# Reading a binding interface, substitution by substitution

The target is an activator of Hsp90 ATPase homologue 1/2-like C-terminal domain-containing protein.

Target sequence: MSTEQYTLTMSREFDAPREKVFEAWMEPDKLTRWFGPAEVDAPREQIIVEPRVGGIWQVVMVWSDENGEQSAPIEATISELNSPALLVAQAKAAPDADHEYEEMHLEFEDLNGRTRMNLKQGPFASEEWVEMTRDGWGTSFDKLDALLAG

Starting design, a small single-chain binder: MSAVERIAWVAAMSGGPVTEALQEILKILKDTDVSKFQLDFDGSWRIAAKMTEEQVEAVREYVGERETMTVEPAEDGLFDVTVEYRPPQ

Computed backbone of the complex, before any changes:
């Protein structure tokens, strides 16, 4: 049985201070405006963020196709929180996984009033899955760019 | 973004409900229109698509004790397929 695990690592710069980028991840009124790739919505009433270690970070993603409305939940627990520099959240892995948790690790570096956001996420089952996830984040972060510019 | 790319991203972000079987099925279906995709908070999932016979055979390799697969003939030599997963209690 393979034990290979793949990790997504990517960086994105935003023309906004760290406090604003961090708020966009932690405030439900912001999350609902940008979270999810193109054509995916995050309804405000289904977002829960408890801003503390051990708190819930939850979003339900919703989209429509020719066969009806589709949805998928994210239910994570904040494992590390150091505003405005660090957010780490973990979700339980599937029952058949060889690991207990899947993690999203976000660092926010100050670039003299701009922000470099460093994302590390995983494990994933394959490099192809990592690549697809990176592409989806690209369109989601384009929405975040637009939010921060306004 | 294609339907499969959207589903893959959503699945990756959902984490816990995404079993190895679902991950492999999504790879087999990467160029296929998926007609139903649902993950639930209880860890169950369902995926449906029109598949070629080759895809049906490939997907069947990932159907074990907790998955249920239905296959019905469809037009043009394709098959209407649904795979459902029931998590352990």
């Amino acid at each position: 049985m393979s034990t290979e695990q793949y990790t997504l690592t990517m960086s994105r710069e935003f023309d906004a201070p760290r406090e604003k980028v961090f708020e966009a991840w932690m405030e439900p009124d912001k999350l609902t405006r940008w979270f999810g790739p193109a054509e995916v919505d995050a309804p405000r009433e289904q977002i829960i963020v408890e801003p503390r270690v051990g708190g819930i970070w939850q979003v339900v993603m919703v989209w429509s196709d020719e066969n009806g409305e589709q949805s998928a939940p994210i239910e994570a627990t904040i494992s590390e929180l150091n505003s405005p520099a660090l957010l780490v959240a973990q979700a339980k892995a599937a029952p058949d996984a060889d690991h207990e948790y899947e993690e999203m690790h976000l660092e926010f570096e100050d670039l003299n009033g701009r922000t470099r956001m460093n994302l590390k996420q995983g494990p994933f089952a394959s490099e192809e899955w990592v690549e697809m996830t990176r592409d989806g984040w690209g369109t989601s972060f384009d929405k975040l760019d637009a939010l921060l510019a306004g | 973004m294609s339907a499969v790319e959207r589903i893959a991203w959503v699945a990756a972000m959902s984490g816990g409900p995404v079993t190895e079987a679902l991950q492999e099925i999504l790879k087999i279906l990467k160029d296929t229109d998926v007609s139903k995709f649902q993950l639930d908070f209880d860890g169950s999932w369902r995926i449906a698509a029109k598949m070629t016979e080759e895809q049906v055979e490939a997907v069947r390799e990932y159907v074990g004790e907790r998955e249920t697969m239905t296959v019905e003939p469809a037009e043009d030599g394709l098959f209407d397929v649904t795979v459902e997963y029931r998590p352990p209690q």

Everything below, structures and outcomes alike, is computed rather than measured: the verdicts on binding come from a model's own judgment of the interface.

## The second helix and the loop after it

The first round starts from the design above, which serves as the running best. It puts threonine in place of Glu20 and valine in place of Ile28, both on the binder's second helix. I'd call the pair neutral for binding the target, as predicted. Glu20 sits near the target's Asp96, an acid beside an acid, while its backbone hydrogen-bonds to that residue. Thr20 keeps the backbone bond and adds a hydrogen bond of its own. Position 28 has no steady contact with either side chain. Removing the like charge probably helps too little to register. The running best stays as it was.

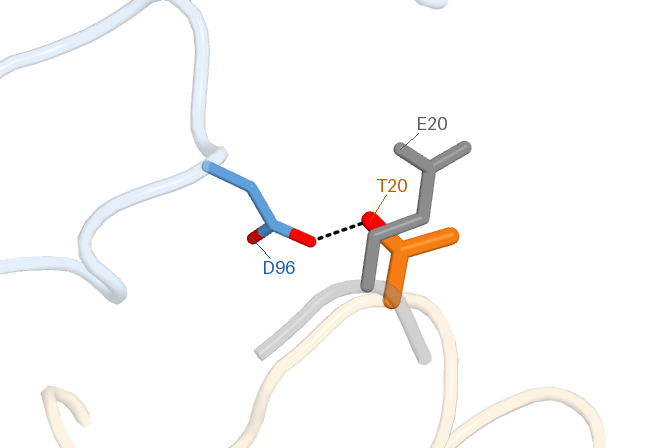
Threonine in place of Glu20, with the old side chain in gray, the new one in orange and the target's Asp96 in blue. Dashes in these pictures mark polar contacts in a single prediction; some don't hold up in repeat predictions, and the text doesn't count them.

The next round places glutamate at Lys30 and leucine at Val34, in the loop beyond that helix. Predicted affinity, with the running best as reference, decreases by a large margin. Lys30 forms a salt bridge with the target's Glu128, and Val34 only grazes Asp65. The model cannot settle on a reliable arrangement for the new pair, so there are no new contacts to read. Glutamate facing Glu128 would swap attraction for repulsion, a plausible cause, though the leucine is not tested apart from it. Neither change is kept.

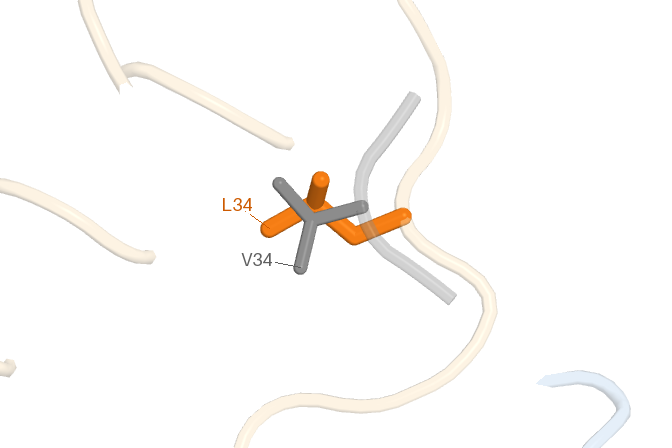
Leucine in place of Val34, with no target residue close enough to be drawn.

## The end of the first helix and the first strand

Alanine now replaces Ser14, near the end of the binder's first helix. The substitution has essentially no effect on predicted binding. The serine side chain hydrogen-bonds to the backbone of the target's Pro73; alanine cannot, and makes only light contact with Met61, Pro73 and Ile74. Elsewhere, Leu26 loses its packing against Trp129. The serine's hydrogen bond therefore seems to contribute little. The running best does not change.

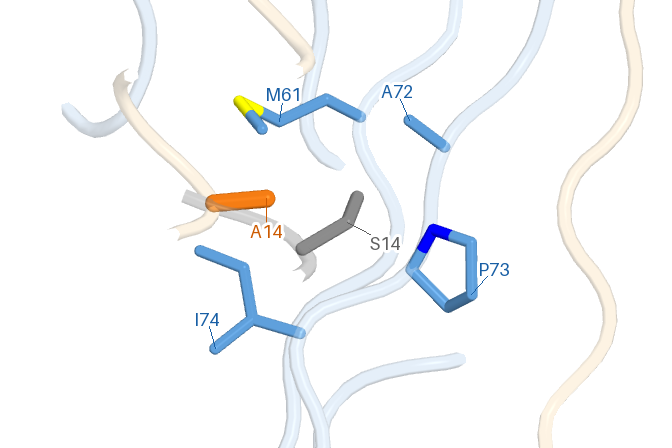
Alanine in place of Ser14, near the target's Met61, Ala72, Pro73 and Ile74.

At the first strand, tyrosine takes the place of Ser35. After this substitution, the binder is predicted to hold on to the target about as tightly as the running best does. Ser35 reaches the target's Asn67 through a backbone hydrogen bond; Tyr35 packs against the same residue with its ring instead. One modest contact with a polar partner appears to stand in for another. The serine stays.

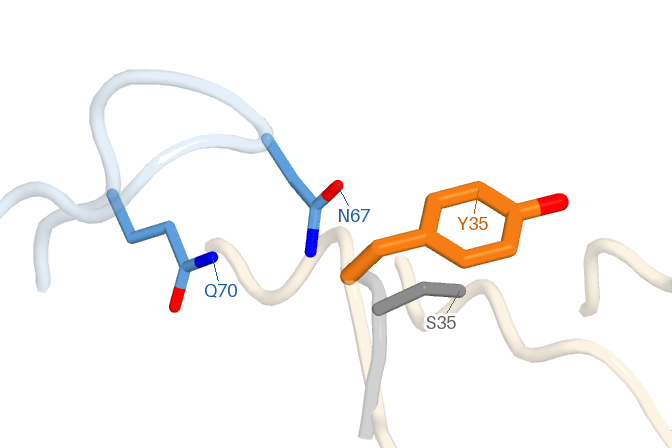
Tyrosine in place of Ser35, beside the target's Asn67 and Gln70.

## Around the target's Trp129

This round combines threonine in place of Glu20, proline in place of Gln23 and asparagine in place of Arg66. If the binder is given all three, it will likely bind the target no differently. Thr20 again keeps the backbone bond to Asp96 and adds a hydrogen bond and some packing there. Pro23 keeps Gln23's contact with Trp129 and touches Ala125 as well. Position 66 makes no steady contact before or after. The small local gains may be offset by Phe37, whose backbone bond to Gln70 disappears. The running best is unchanged.

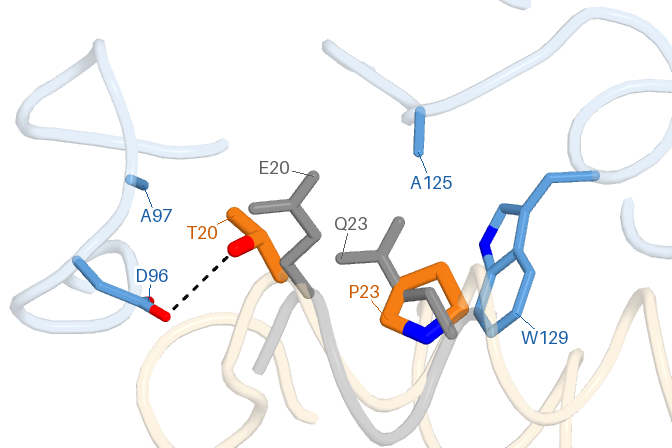
Threonine in place of Glu20 and proline in place of Gln23, near the target's Asp96, Ala97, Ala125 and Trp129.

Next come glycine in place of Ala12, arginine in place of Pro17 and arginine in place of Gln23. The short version for the trio: likely much better binding. Ala12 packs on the target's Phe124 and Trp129; Gly12 gives that up, and its backbone hydrogen-bonds to Gln121. Arg17 comes loosely near Glu75 and Glu102, where Pro17 had no steady contact, and Arg23 touches Ala125 as well as Trp129. Met13 also gains contacts, with Gly36 and, through its backbone, Gln121. Positive charge near those two acids may help, but the round cannot divide credit among the three. All are carried forward in the new running best.

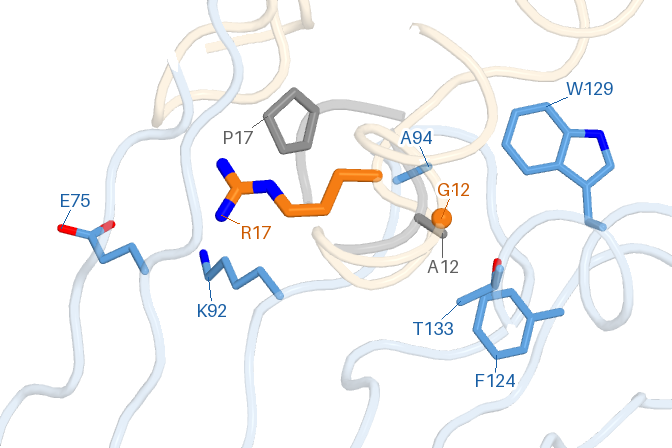
Glycine in place of Ala12 and arginine in place of Pro17, among the target's Glu75, Lys92, Ala94, Phe124, Trp129 and Thr133.

Lysine in place of Ala8 and alanine in place of Ser14 follow, both on the first helix. I'd call the pair a winner for binding the target, by a plain predicted margin. Ala8 packs on Trp129 and Met132; Lys8 keeps both contacts and adds a salt bridge with Glu128. Ala14 loses the serine's bond to the Pro73 backbone, as it did when tested alone. The new pairing of opposite charges is a reasonable explanation, though lysine has not been tried by itself. Both substitutions join the running best.

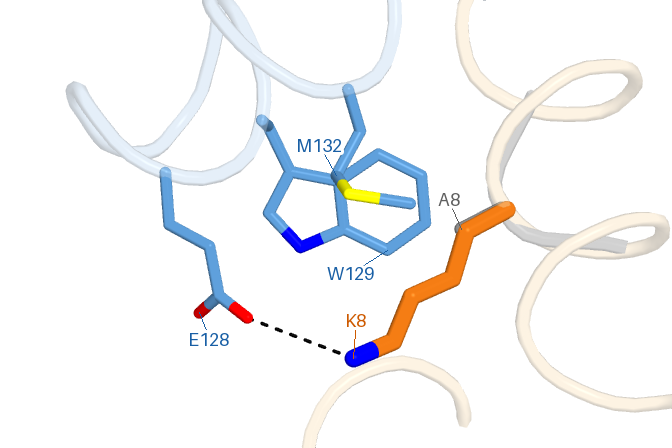
Lysine in place of Ala8, near the target's Glu128, Trp129 and Met132.

## The strand and the surface it meets

The next set is leucine in place of Val10, valine in place of Glu20 and asparagine in place of Phe41. Predicted affinity, against the running best, decreases. Leu10 keeps Pro37, Val40 and Met61 but trades Trp63 for Gln70 and Ser71. Val20 retains the backbone bond to Asp96. Asn41 holds Pro73 and Glu75 but loses Gln58 and Val60. A small polar side chain probably fills the phenylalanine's place poorly, yet the three changes cannot be separated. None is kept.

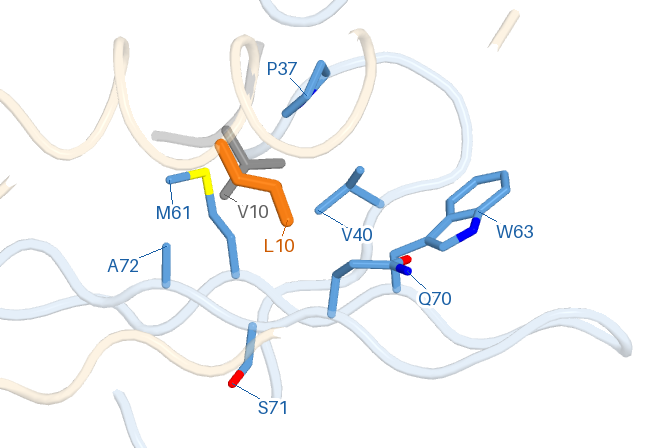
Leucine in place of Val10, near the target's Pro37, Val40, Met61, Trp63, Gln70, Ser71 and Ala72.

Proline then replaces Asp33, in the loop before the strand. It has no real effect on predicted binding. Both residues do no more than brush the target's Asn67, so the interface has little reason to notice the exchange. Asp33 remains in the running best.

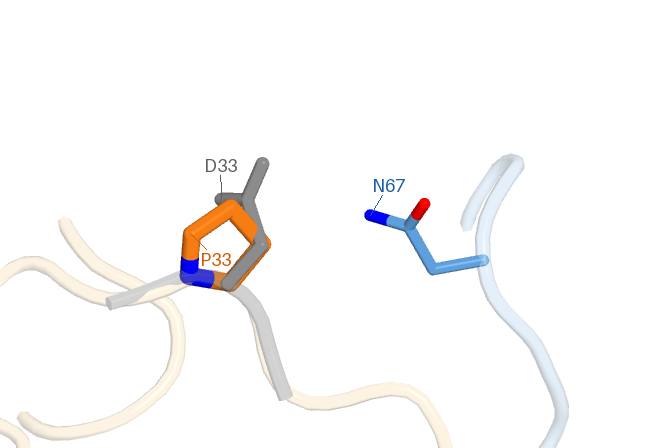
Proline in place of Asp33, near the target's Asn67.

Tryptophan in place of Phe37 is paired with leucine in place of Pro87. After this pair, the binder is predicted to hold on to the target more loosely than the running best does. Trp37 keeps the phenylalanine's packing on Trp63 and Gln70 and its backbone bonding with Ser71, and even adds Ala72. Leu87 packs on Pro95, while neighboring Pro88 lets go of it. These contacts do not explain the loss, and neither change can be singled out. Phe37 and Pro87 stay.

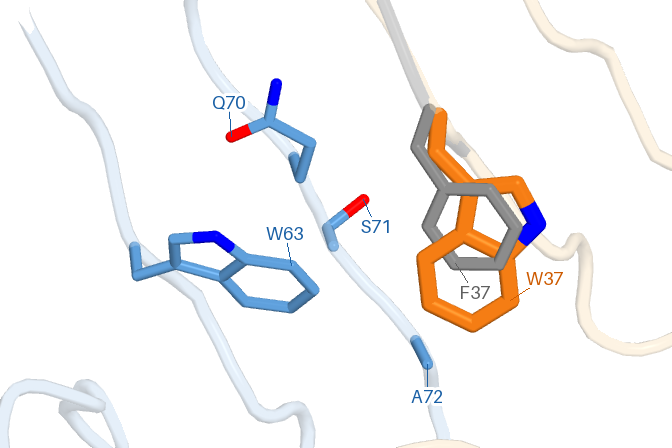
Tryptophan in place of Phe37, beside the target's Trp63, Gln70, Ser71 and Ala72.

## From the helix-end turn to the strand's far end

Here arginine replaces Met13 and tyrosine replaces Gly16. If the binder is given both, it will likely bind the target much worse. Met13 packs among Phe35, Gly36, Pro37, Met61, Gly136 and Trp137. Arg13 keeps several of these and gains hydrogen bonds to Ser140 and the Gly136 backbone. Tyr16 preserves the glycine's backbone bonds to Ala94 and Glu102 and packs on Glu102. A charge placed among largely nonpolar neighbors may be costly, though the tyrosine could share the blame. Both are dropped.

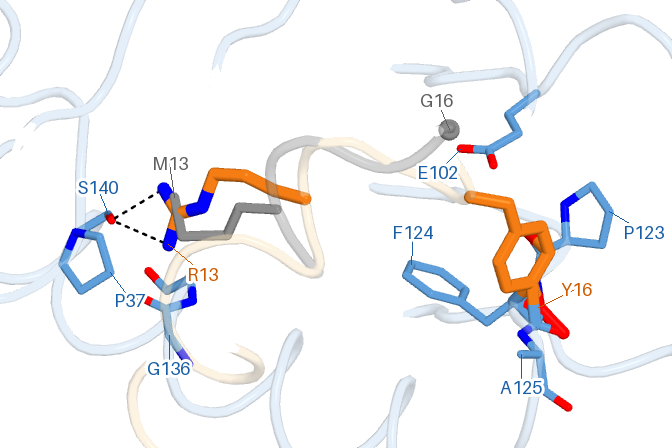
Arginine in place of Met13 and tyrosine in place of Gly16, near the target's Pro37, Glu102, Pro123, Phe124, Ala125, Gly136, Trp137 and Ser140.

The following round brings phenylalanine in place of Arg6, tryptophan in place of Leu26 and isoleucine in place of Phe41. The short version for the three: likely far worse binding. Arg6 forms a salt bridge with the target's Glu39, Leu26 packs on Trp129, and Phe41 covers Gln58, Val60, Pro73 and Glu75. With the replacements, the model gives no dependable placement, so their contacts cannot be compared. Losing the charge pair at Glu39 is one possible contributor among three. The running best stands.

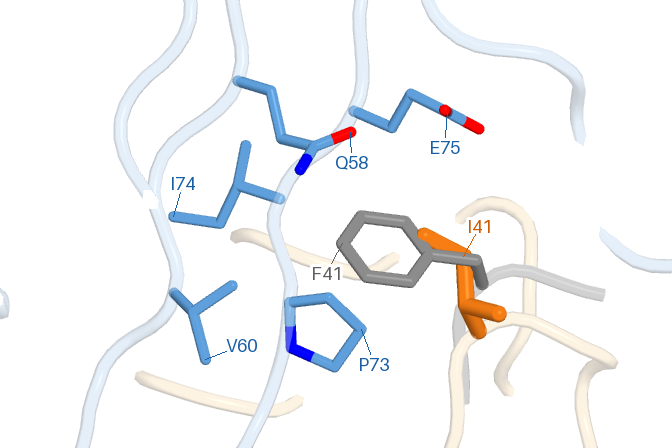
Isoleucine in place of Phe41, near the target's Gln58, Val60, Pro73, Ile74 and Glu75.

Glutamate now replaces Phe37 on its own. I'd call it a loser for binding the target, with a large predicted drop. Phe37 packs on Trp63 and Gln70, and its backbone pairs with Ser71. Glu37 keeps only a backbone hydrogen bond, to Gln70. Lys8 also loses its salt bridge with Glu128. An acid is a poor substitute for an aromatic ring against Trp63, the likeliest reason for the fall. Phe37 is retained.

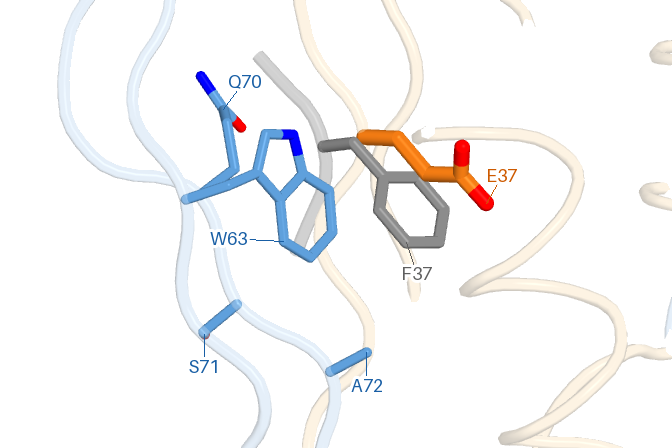
Glutamate in place of Phe37, near the target's Trp63, Gln70, Ser71 and Ala72.

Valine in place of Leu39 comes with tryptophan in place of Phe41. Predicted affinity again decreases against the running best, and by a lot. Yet Val39 keeps its backbone bonding with Ser71 and its packing on Ala72 and Pro73, and Trp41 touches the same four residues as the phenylalanine. Farther away, Lys8 loses its salt bridge with Glu128. The local contacts leave the size of the drop unexplained. Leu39 and Phe41 remain.

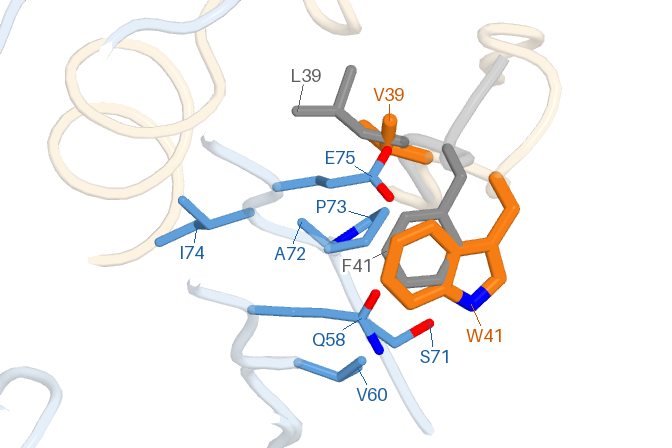
Tryptophan in place of Phe41 and valine in place of Leu39, near the target's Gln58, Val60, Ser71, Ala72, Pro73, Ile74 and Glu75.

## The first helix against Phe35 and Trp137

Glutamine in place of Met13 is tried together with tyrosine in place of Glu20. The pair weakens predicted binding severely. Gln13 keeps Met61 and Trp137, picks up Ile74 and hydrogen-bonds to Gln121, but loses Phe35, Gly36, Pro37 and Gly136. Tyr20 preserves the backbone bond to Asp96. A polar side chain is probably ill suited to the mostly nonpolar surroundings of position 13, although the tyrosine may add to the harm. Neither is adopted.

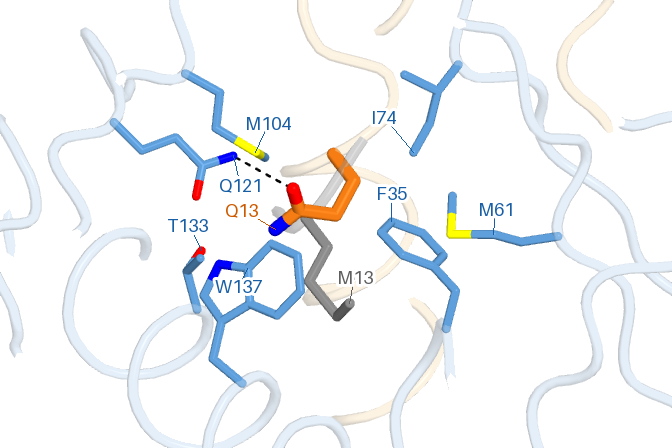
Glutamine in place of Met13, near the target's Phe35, Met61, Ile74, Met104, Gln121, Thr133 and Trp137.

Asparagine in place of Gly12, isoleucine in place of Gly16 and tyrosine in place of Val34 make up the next round. After these, the binder is predicted to hold on to the target far more loosely than the running best does. Both glycines bond through their backbones, Gly12 to Gln121 and Gly16 to Ala94 and Glu102; Val34 has only slight contact. The model offers no trustworthy pose for the replacements. Added bulk at the glycines may be the trouble, but that cannot be confirmed here. All three are rejected.

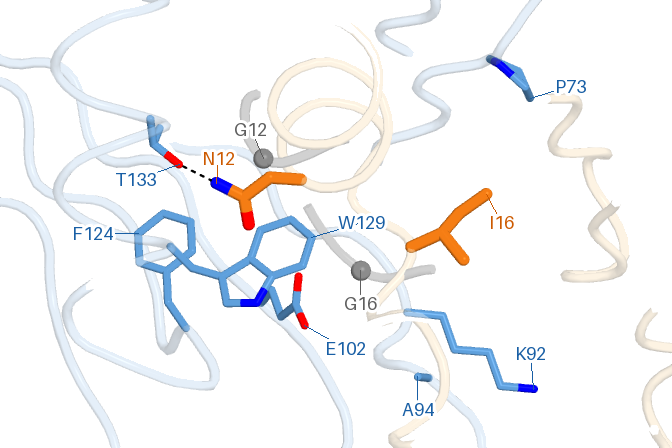
Asparagine in place of Gly12 and isoleucine in place of Gly16, near the target's Pro73, Lys92, Ala94, Glu102, Phe124, Trp129 and Thr133.

## The first helix against Glu39 and Glu128

Glutamine replaces Trp9, on the first helix. If the binder is given this substitution, it will likely bind the target better, by a plain margin. Trp9 packs on Pro37, Met132, Asp135, Gly136 and Thr139; Gln9 keeps only Met132, Asp135 and Gly136. Meanwhile, the side chain of Arg6 gains a hydrogen bond to the backbone of Ala38. A smaller, polar residue may sit more comfortably beside Asp135, though the contact list, shorter at this position, does not prove it. Gln9 enters the running best.

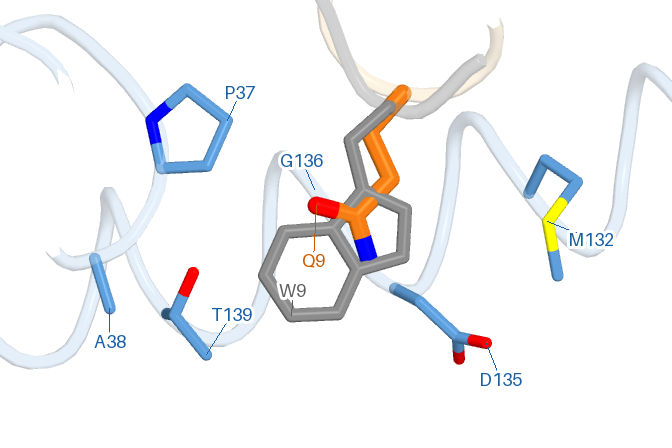
Glutamine in place of Trp9, near the target's Pro37, Ala38, Met132, Asp135, Gly136 and Thr139.

Glutamate in place of Arg6 and valine in place of Lys8 remove two positive charges together. The short version for the pair: likely no change. Arg6 has its salt bridge with Glu39, its bond to the Ala38 backbone and packing on Val40 and Trp63; Glu6 keeps only Trp63. Val8 holds Trp129 and Met132 but has no salt bridge with Glu128. On this evidence, neither charge pair seems essential to the prediction. The running best is left alone.

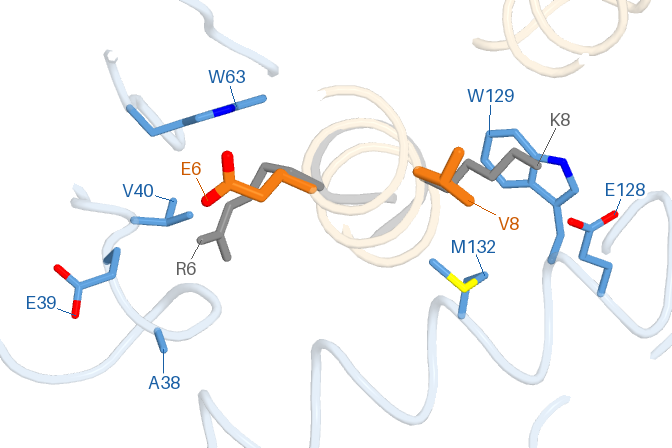
Glutamate in place of Arg6 and valine in place of Lys8, near the target's Ala38, Glu39, Val40, Trp63, Glu128, Trp129 and Met132.

Valine in place of Lys8 is then tested alone. I'd call it neutral for binding the target, again as a prediction. The salt bridge with Glu128 goes, while the packing on Trp129 and Met132 stays. That shared packing may matter more here than the charge. Lys8 keeps its place.

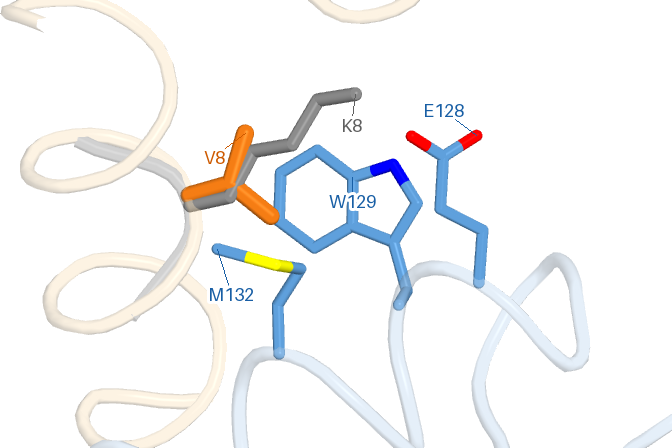
Valine in place of Lys8, near the target's Glu128, Trp129 and Met132.

## The assembled interface

The overall best is the design that gains Gln9, built on Gly12, Arg17, Arg23, Lys8 and Ala14. It is predicted to bind far better than the starting design.

Final design: MSAVERIKQVAGMAGGRVTEALREILKILKDTDVSKFQLDFDGSWRIAAKMTEEQVEAVREYVGERETMTVEPAEDGLFDVTVEYRPPQ

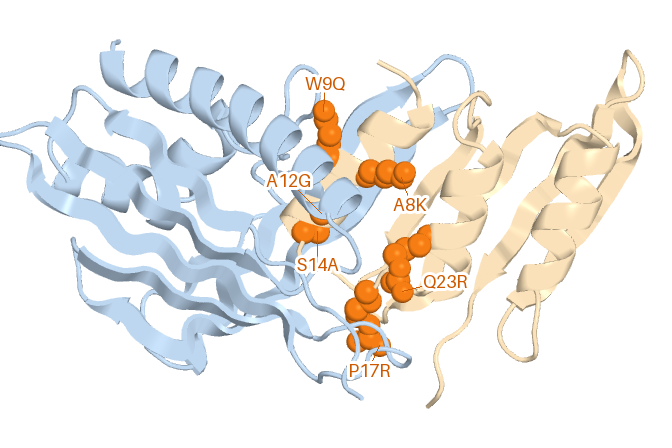
The whole final complex, with the target in pale blue, the binder in pale orange and the side chains that differ from the start as orange spheres.

## What this target wants from a binder

The predictions favor a nonpolar first helix and strand, with polar or charged residues at chosen points. The clearest single lesson is at position 37: keep phenylalanine against the target's Trp63 and avoid an acid there. Tryptophan also does worse, but only in company with another change.

Position 13 favors methionine, facing Phe35, Pro37, Met61 and Trp137. Arginine and glutamine both accompany large losses, each with a partner substitution. Phenylalanine at 41 likewise outlasts asparagine, isoleucine and tryptophan, though never in an isolated test. Glycine at 12 and 16 is the prudent choice, since bulkier replacements at both appear only in failing combinations.

At position 9, glutamine is favored over tryptophan, so more contact is not automatically better. At position 8, a side chain that packs on Trp129 and Met132 seems sufficient: lysine arrives in an improving pair, yet valine matches it. Arginine at 6 looks sensible opposite Glu39, but glutamate there, alongside valine at 8, costs nothing in the prediction.

Arginines at 17 and 23 belong to the most successful combination, with their separate shares unknown. Lysine at 30 is best left facing Glu128, because reversing its charge coincides with a collapse, albeit with a second change present. Positions 14, 33 and 35 tolerate the single substitutions tried, which makes them reasonable places to adjust other properties.